# Designing a minibinder against a Borreliella DUF228 protein

The target is a DUF228 domain-containing protein from Borreliella, and the binder is a 65-residue minibinder.

Target sequence: MGYPYKRGVKRVIQEAQDNQNHYEPHVEAGGGEDLYGICIDIDEFSKTATIVPITNNFEGYLVAKDSTVKTKDKLVFNKDGALEKVTGTPNKATINATALSDAKQISNEVYLVKVAVFGNKAMSRN

Starting binder: MRPPRSEEEARALVRRYPDLFELQIIRDQQGNRYAVITPRDPDSRGGLGALAVHPPNLIRIPYRR

Structure prediction before any mutation:
Amino acid sequence: MGYPYKRGVKRVIQEAQDNQNHYEPHVEAGGGEDLYGICIDIDEFSKTATIVPITNNFEGYLVAKDSTVKTKDKLVFNKDGALEKVTGTPNKATINATALSDAKQISNEVYLVKVAVFGNKAMSRN
Amino acid sequence: MRPPRSEEEARALVRRYPDLFELQIIRDQQGNRYAVITPRDPDSRGGLGALAVHPPNLIRIPYRR
């Protein structure tokens, strides 16, 4: 699952089709230490994503890993770019977002959660 | 349908079509606030893209998979 719409994204190097010194940065779904930003729009005609930089604050709906995310949970973007609940000691966790709603299933395998994302504020503030 | 010209208009459109659209709010480092309407369905590939003015510091970059 590399489709980035409403997910965290990471940068990847895409080799050009002719395979001759033509490398371009691309994005795909991703998170953790590789988090580059949040994809809020896709233009499938040009195969281009629109990314909110991690330095910006964001409020809106993004993909959650599953239905376990609840309002006020502290969240991180996982390796698939989905938001999941932080577990373990809060002072040691990297926090990307706070849930503003419970996760809601909108289709067979897709969950959305309303979140607040705080730019470059990766540490818990218990 | 034309892009909304204000956050209030954006909220009204999302309220009218809540199954189709979501409201996204972006605040840049200068504190400027932007409202964007995006298709709700993450699997939407069918031309309902964002209907609002993109903030000037958003990144446009190719994607894969």

The site consists mostly of strands. The binder's first strand makes backbone hydrogen bonds with target Asn57 and Glu59, while its third strand and the following loop pair with target Val27, Lys47, Ala49 and Ile51. Binder loops also reach the target's N-terminal region and the stretch from Asp41 to Glu44.

All structures and outcomes here are computed predictions, untested by experiment. Each variant is built on and compared with the template, meaning the best design so far.

## 1. Y63R

Y63R, just past the binder's third strand, is predicted to strongly disfavor binding. Binder Tyr63 lies among target Tyr3, Pro4, Val27, Ile42, Lys47, Thr48 and Ala49. With arginine, no reliable complex emerges. A flexible, charged side chain probably substitutes poorly for a ring in this largely nonpolar setting.

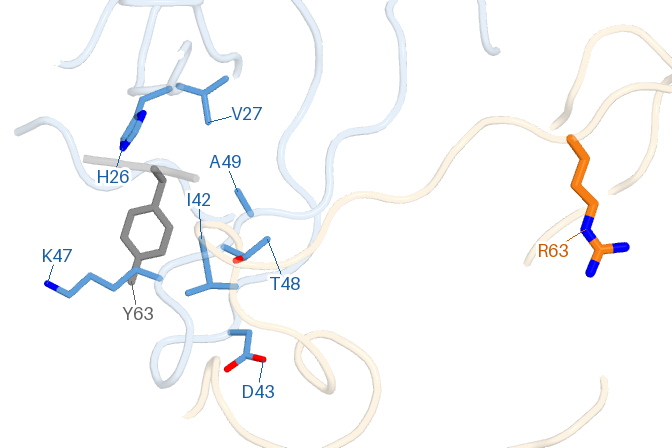
Y63R laid onto the template's pose, with the old side chain gray, the new one orange and target residues, including Val27, Ile42 and Lys47, blue. Each close-up shows one of several predicted models, with close polar atoms joined by dashes; the discussion ignores those that don't recur across predictions.

## 2. I26A and I59L

Grafting I26A and I59L onto the template loosens its predicted grip. Binder Ile26 rests against target Val52 and Asn56, and binder Ile59 against target Tyr36 and Pro53. The variant's placement is uncertain. Alanine removes bulk and leucine shifts a branch point, so either could spoil the fit.

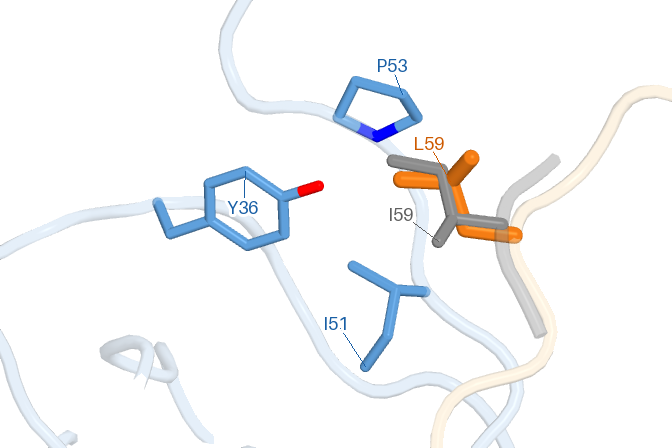
I59L beside target Tyr36, Ile51 and Pro53.

## 3. L23H

In silico, the L23H variant's affinity is on par with the template's. Leucine and histidine both merely graze target Glu59 and Gly60 from the first strand, which may explain the tolerance. A salt bridge appears between binder Glu22 and target Lys6 without evident benefit, and the template stays.

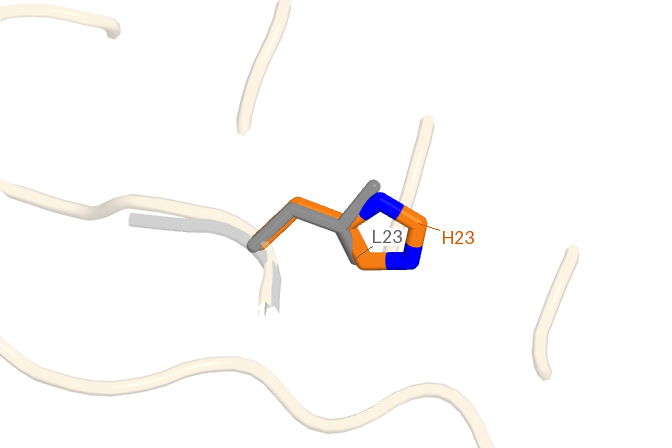
L23H, with no target residue close enough to be drawn.

## 4. S44A and R64Q

The variant carrying S44A and R64Q is predicted to be an equally effective binder. Binder loop position 44 makes little contact either way. Binder Gln64 gives up arginine's hydrogen bond to target Gln14, but leans on His26 and keeps the backbone bond to Val27, perhaps an even trade. Neither mutation is kept.

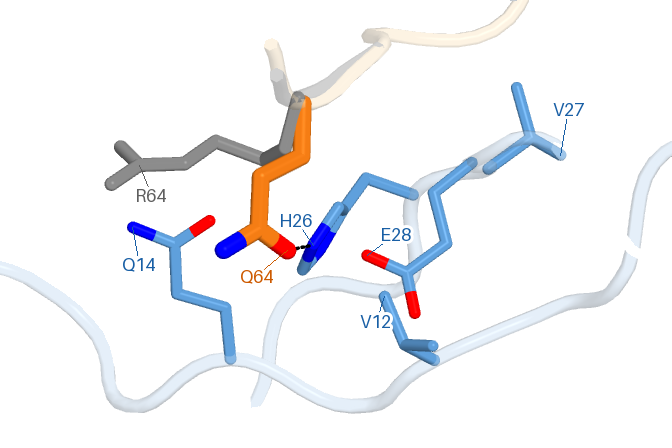
R64Q near target Gln14, His26, Val27 and Glu28.

## 5. D41E and I59E

Following D41E and I59E, modelled binding is essentially unaltered. Binder residue 41 still only brushes the target. Binder Glu59 loses packing against target Pro53, but keeps its backbone bond to Ile51 and adds a hydrogen bond to Tyr36. That polar partner may make a charge acceptable here. Some contacts elsewhere lapse, and the template stands.

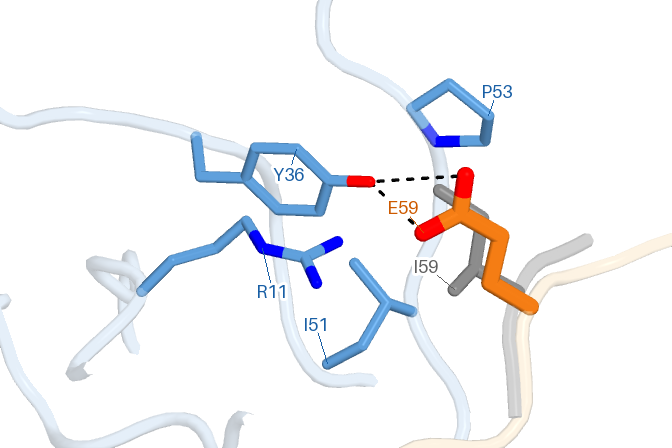
I59E among target Arg11, Tyr36, Ile51 and Pro53.

## 6. Q24L

Q24L, within the binder's first strand, is expected to disfavor binding. Binder Gln24 lies against target Phe58 and Gly60 and hydrogen-bonds to the backbone of Tyr61. The variant cannot be placed with confidence. Leucine is similar in size but lacks the amide, so the missing hydrogen bond is a plausible cause.

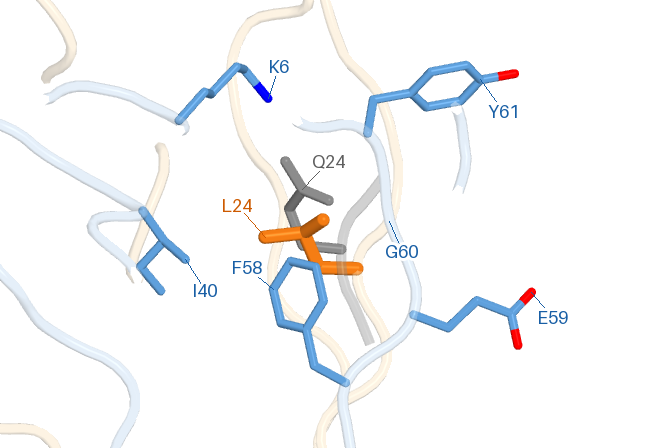
Q24L near target Phe58, Gly60 and Tyr61.

## 7. G49V and L58E

Adding G49V and L58E to the template greatly loosens its computed grip. Binder Gly49 skims target Asp41, while binder Leu58 covers target Thr50 and Val52. No dependable arrangement is found for the variant. Glutamate may suit that patch poorly, or valine may strain its loop, but the two effects cannot be separated.

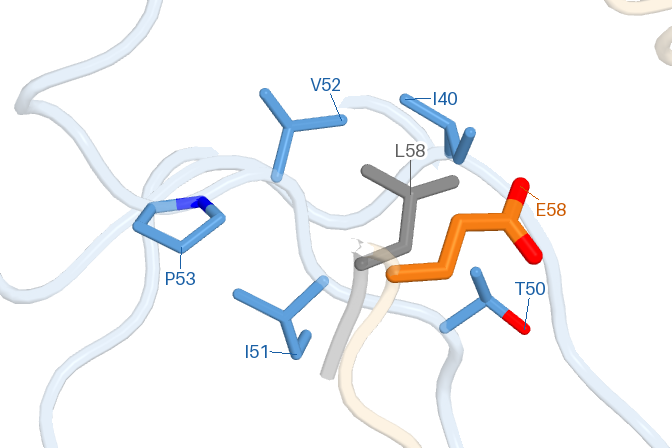
L58E beside target Ile40, Thr50 and Val52.

## 8. P62W

The computed affinity of P62W roughly matches the template's. At the end of the third strand, binder Trp62 preserves proline's contact with target His26 and backbone bond to Val27, and also reaches Glu24 and Lys47. Touching more surface does not automatically help, and proline stays.

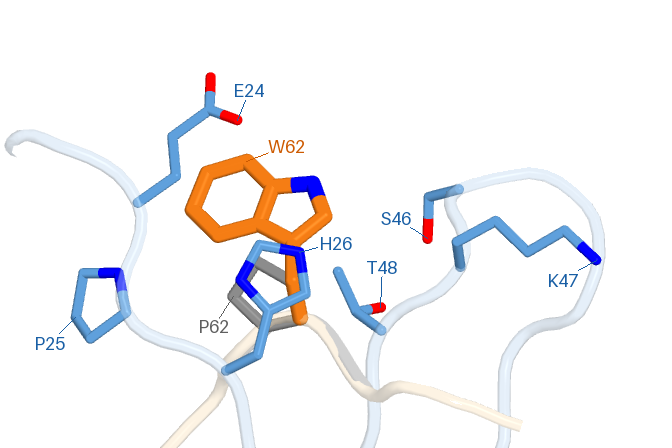
P62W alongside target Glu24, His26 and Lys47.

## 9. Y63N

As a variant of the template, Y63N is a weaker predicted binder. Asparagine is probably too small and polar to replace tyrosine's broad contact with target Tyr3, Pro4, Ile42 and their neighbors, although its own contacts are uncertain. Together with Y63R, this suggests that the site rewards a large ring.

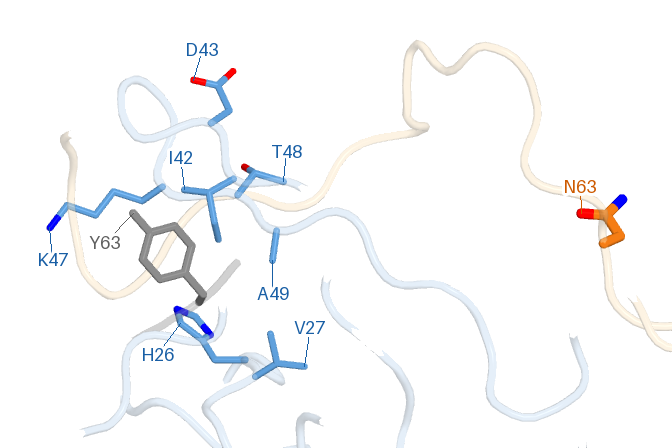
Y63N laid onto the template's pose, near target Val27, Ile42, Lys47 and Ala49.

## 10. N57L

Following N57L, predicted binding is reduced. Binder Asn57 sits in a loop, only just reaching target Pro53 and Asn56, and the variant yields no trustworthy complex. These sparse contacts do not explain the loss, though asparagine may support a loop shape that leucine adopts less readily.

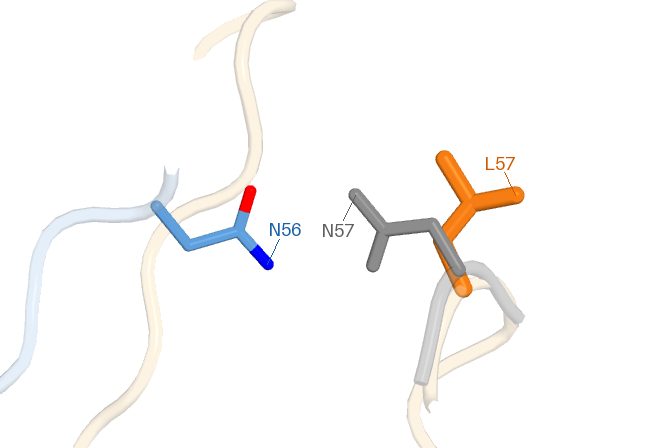
N57L next to target Asn56.

## 11. R45L and P62E

Together, R45L and P62E have a neutral influence on modelled binding. Binder Leu45 exchanges arginine's contact with target Tyr3 and salt bridge to Glu44 for packing against Tyr5 and Ile42. Binder Glu62 adds a hydrogen bond to target His26, while binder Pro42 loses some packing. Gains and losses may cancel, and the starting design remains the template.

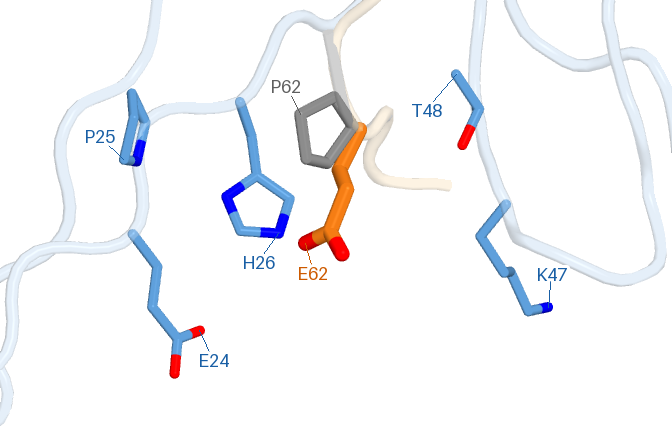
P62E near target Glu24, His26 and Lys47.

## 12. G49R

Grafting G49R onto the template improves its predicted grip. Where glycine hardly reaches the target, binder Arg49 forms salt bridges with target Asp41 and Asp43 and a hydrogen bond to the backbone of Ile42. A long, positive side chain appears to complement this acidic stretch. Other contacts shift too: binder Leu58 and Ile59 gain packing, binder Glu22 pairs with target Lys6, and binder Arg45 loses its salt bridge. This variant becomes the template.

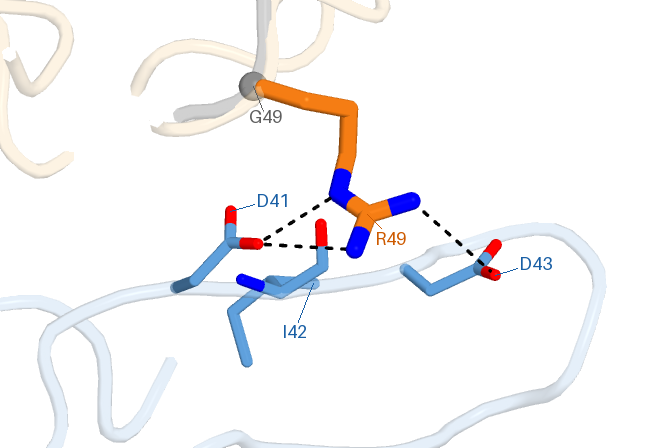
G49R beside target Asp41, Ile42 and Asp43.

## 13. S44E

In silico, the S44E variant's affinity improves over the template's. Binder Ser44 has only marginal contact with target Glu44, and the new glutamate has no persistent target partner, so the contacts do not account for the gain. An effect on the binder's own loop is possible. S44E is carried forward.

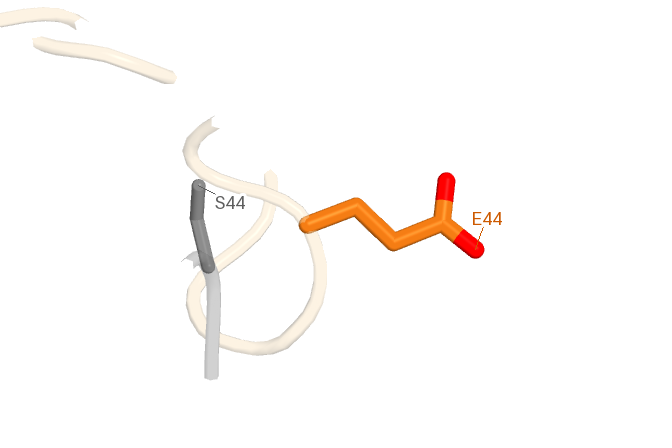
S44E, with no target residue near enough to show.

## 14. R65N

R65N is predicted to bind about as well as the template. The binder's last residue goes from brushing target Gly2 and Tyr3 to resting against Tyr3. Chain ends are often mobile, which may limit the value of that contact. Arginine is retained.

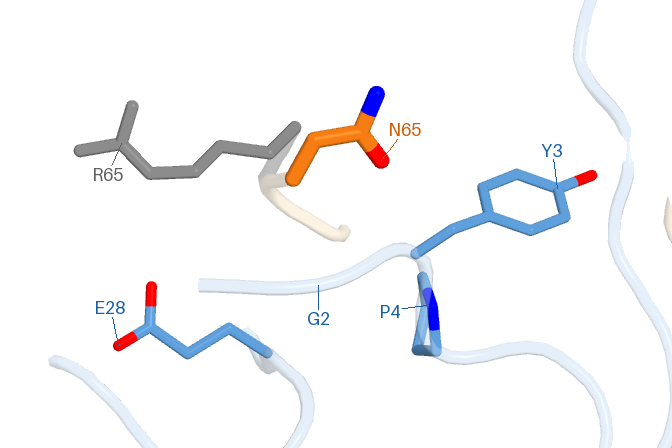
R65N near target Gly2, Tyr3, Pro4 and Glu28.

## 15. R64D

Following R64D, computed binding is about the same. In the current template, binder Arg64 contacts target Val12 and His26, hydrogen-bonds to Gln14 and Val27, and forms a salt bridge with Glu28. Aspartate only grazes target His26 and Val27. The contacts leave this tolerance unexplained, and the mutation is not adopted.

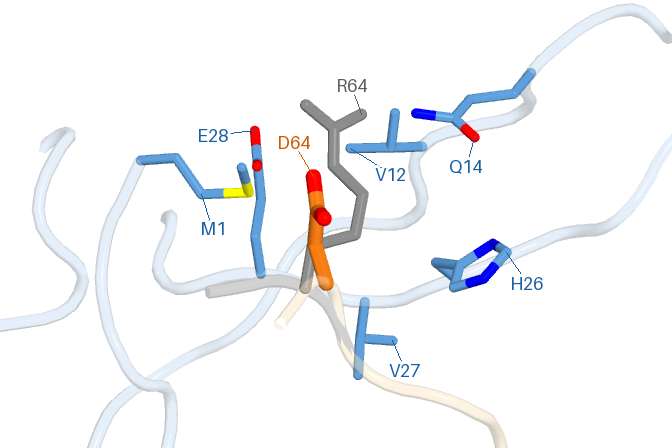
R64D among target Val12, Gln14, His26 and Glu28.

## 16. R60M and R64Q

R60M and R64Q, in and just beyond the third strand, are predicted to disfavor binding sharply. Binder Arg60 lightly touches target Thr48, Ala49 and Thr50, whereas binder Arg64 has extensive contacts. The variant has no reliable placement. Because position 64 tolerates aspartate, and glutamine in an earlier background, suspicion falls on R60M or the combination, but R60M is not tested alone.

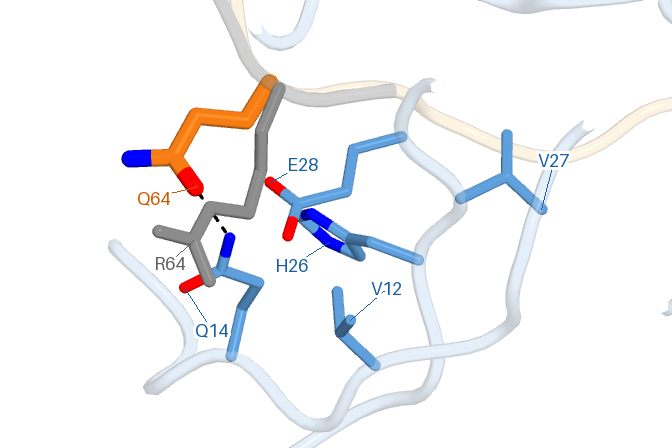
R64Q beside target Gln14, His26, Val27 and Glu28.

## 17. E22D and A52F

Introducing E22D and A52F tightens the template's modelled grip. Binder Asp22 preserves the salt bridge to target Lys6 and the contact with Tyr61. Binder Phe52 reaches from a loop to target Ile40, where alanine has no lasting contact. The added hydrophobic packing is an appealing explanation, but neither mutation is isolated. Both enter the template.

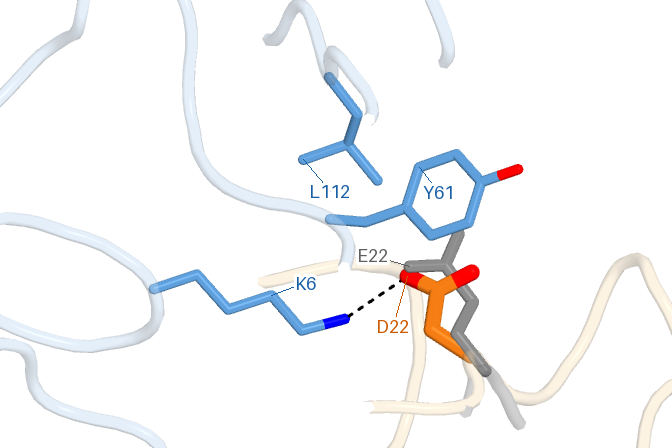
E22D near target Lys6, Tyr61 and Leu112.

## 18. R27E and P62M

With R27E and P62M, predicted affinity declines relative to the template. Both positions keep their backbone bonds, to target Asn57 and Val27 respectively, and binder Met62 still meets target His26. Elsewhere, some contacts form, but binder Arg49 loses its salt bridge to target Asp41. That loss may contribute, though it cannot be assigned to either mutation.

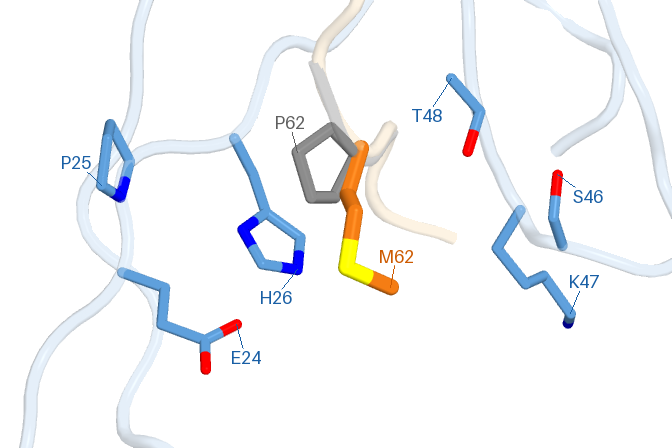
P62M beside target Glu24, His26 and Lys47.

## What the target wants

The best design is variant 17, which carries E22D, S44E, G49R and A52F. It is predicted to bind far better than the starting design, with a confidently modelled interface.

Final binder: MRPPRSEEEARALVRRYPDLFDLQIIRDQQGNRYAVITPRDPDERGGLRALFVHPPNLIRIPYRR

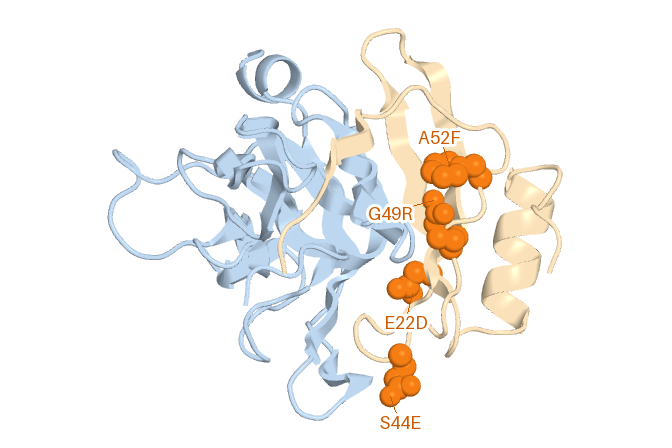
The final complex, with the target pale blue, the binder pale orange and side chains that differ from the start as orange spheres.

The predictions favor a binder that pairs its backbone with the target through positions 25, 27, 59 and 61 to 64. Along this framework, they favor tyrosine at 63 for broad packing and glutamine at 24 for its hydrogen bond. Binder Ile26, Leu58 and Ile61 supply nonpolar contact, though none is tested alone.

In the binder's loops, the predictions favor arginine at 49, facing target Asp41 and Asp43, and, for unclear reasons, glutamate at 44 and asparagine at 57. Binder Asp22 near target Lys6 and binder Phe52 against target Ile40 are favored as a pair. Binder positions 23, 62, 64 and 65 each tolerate a single substitution without benefit.

The predictions argue against arginine or asparagine at binder position 63 and leucine at 24 or 57. They also disfavor the pairs I26A with I59L, G49V with L58E, R60M with R64Q, and R27E with P62M, without establishing which member is responsible.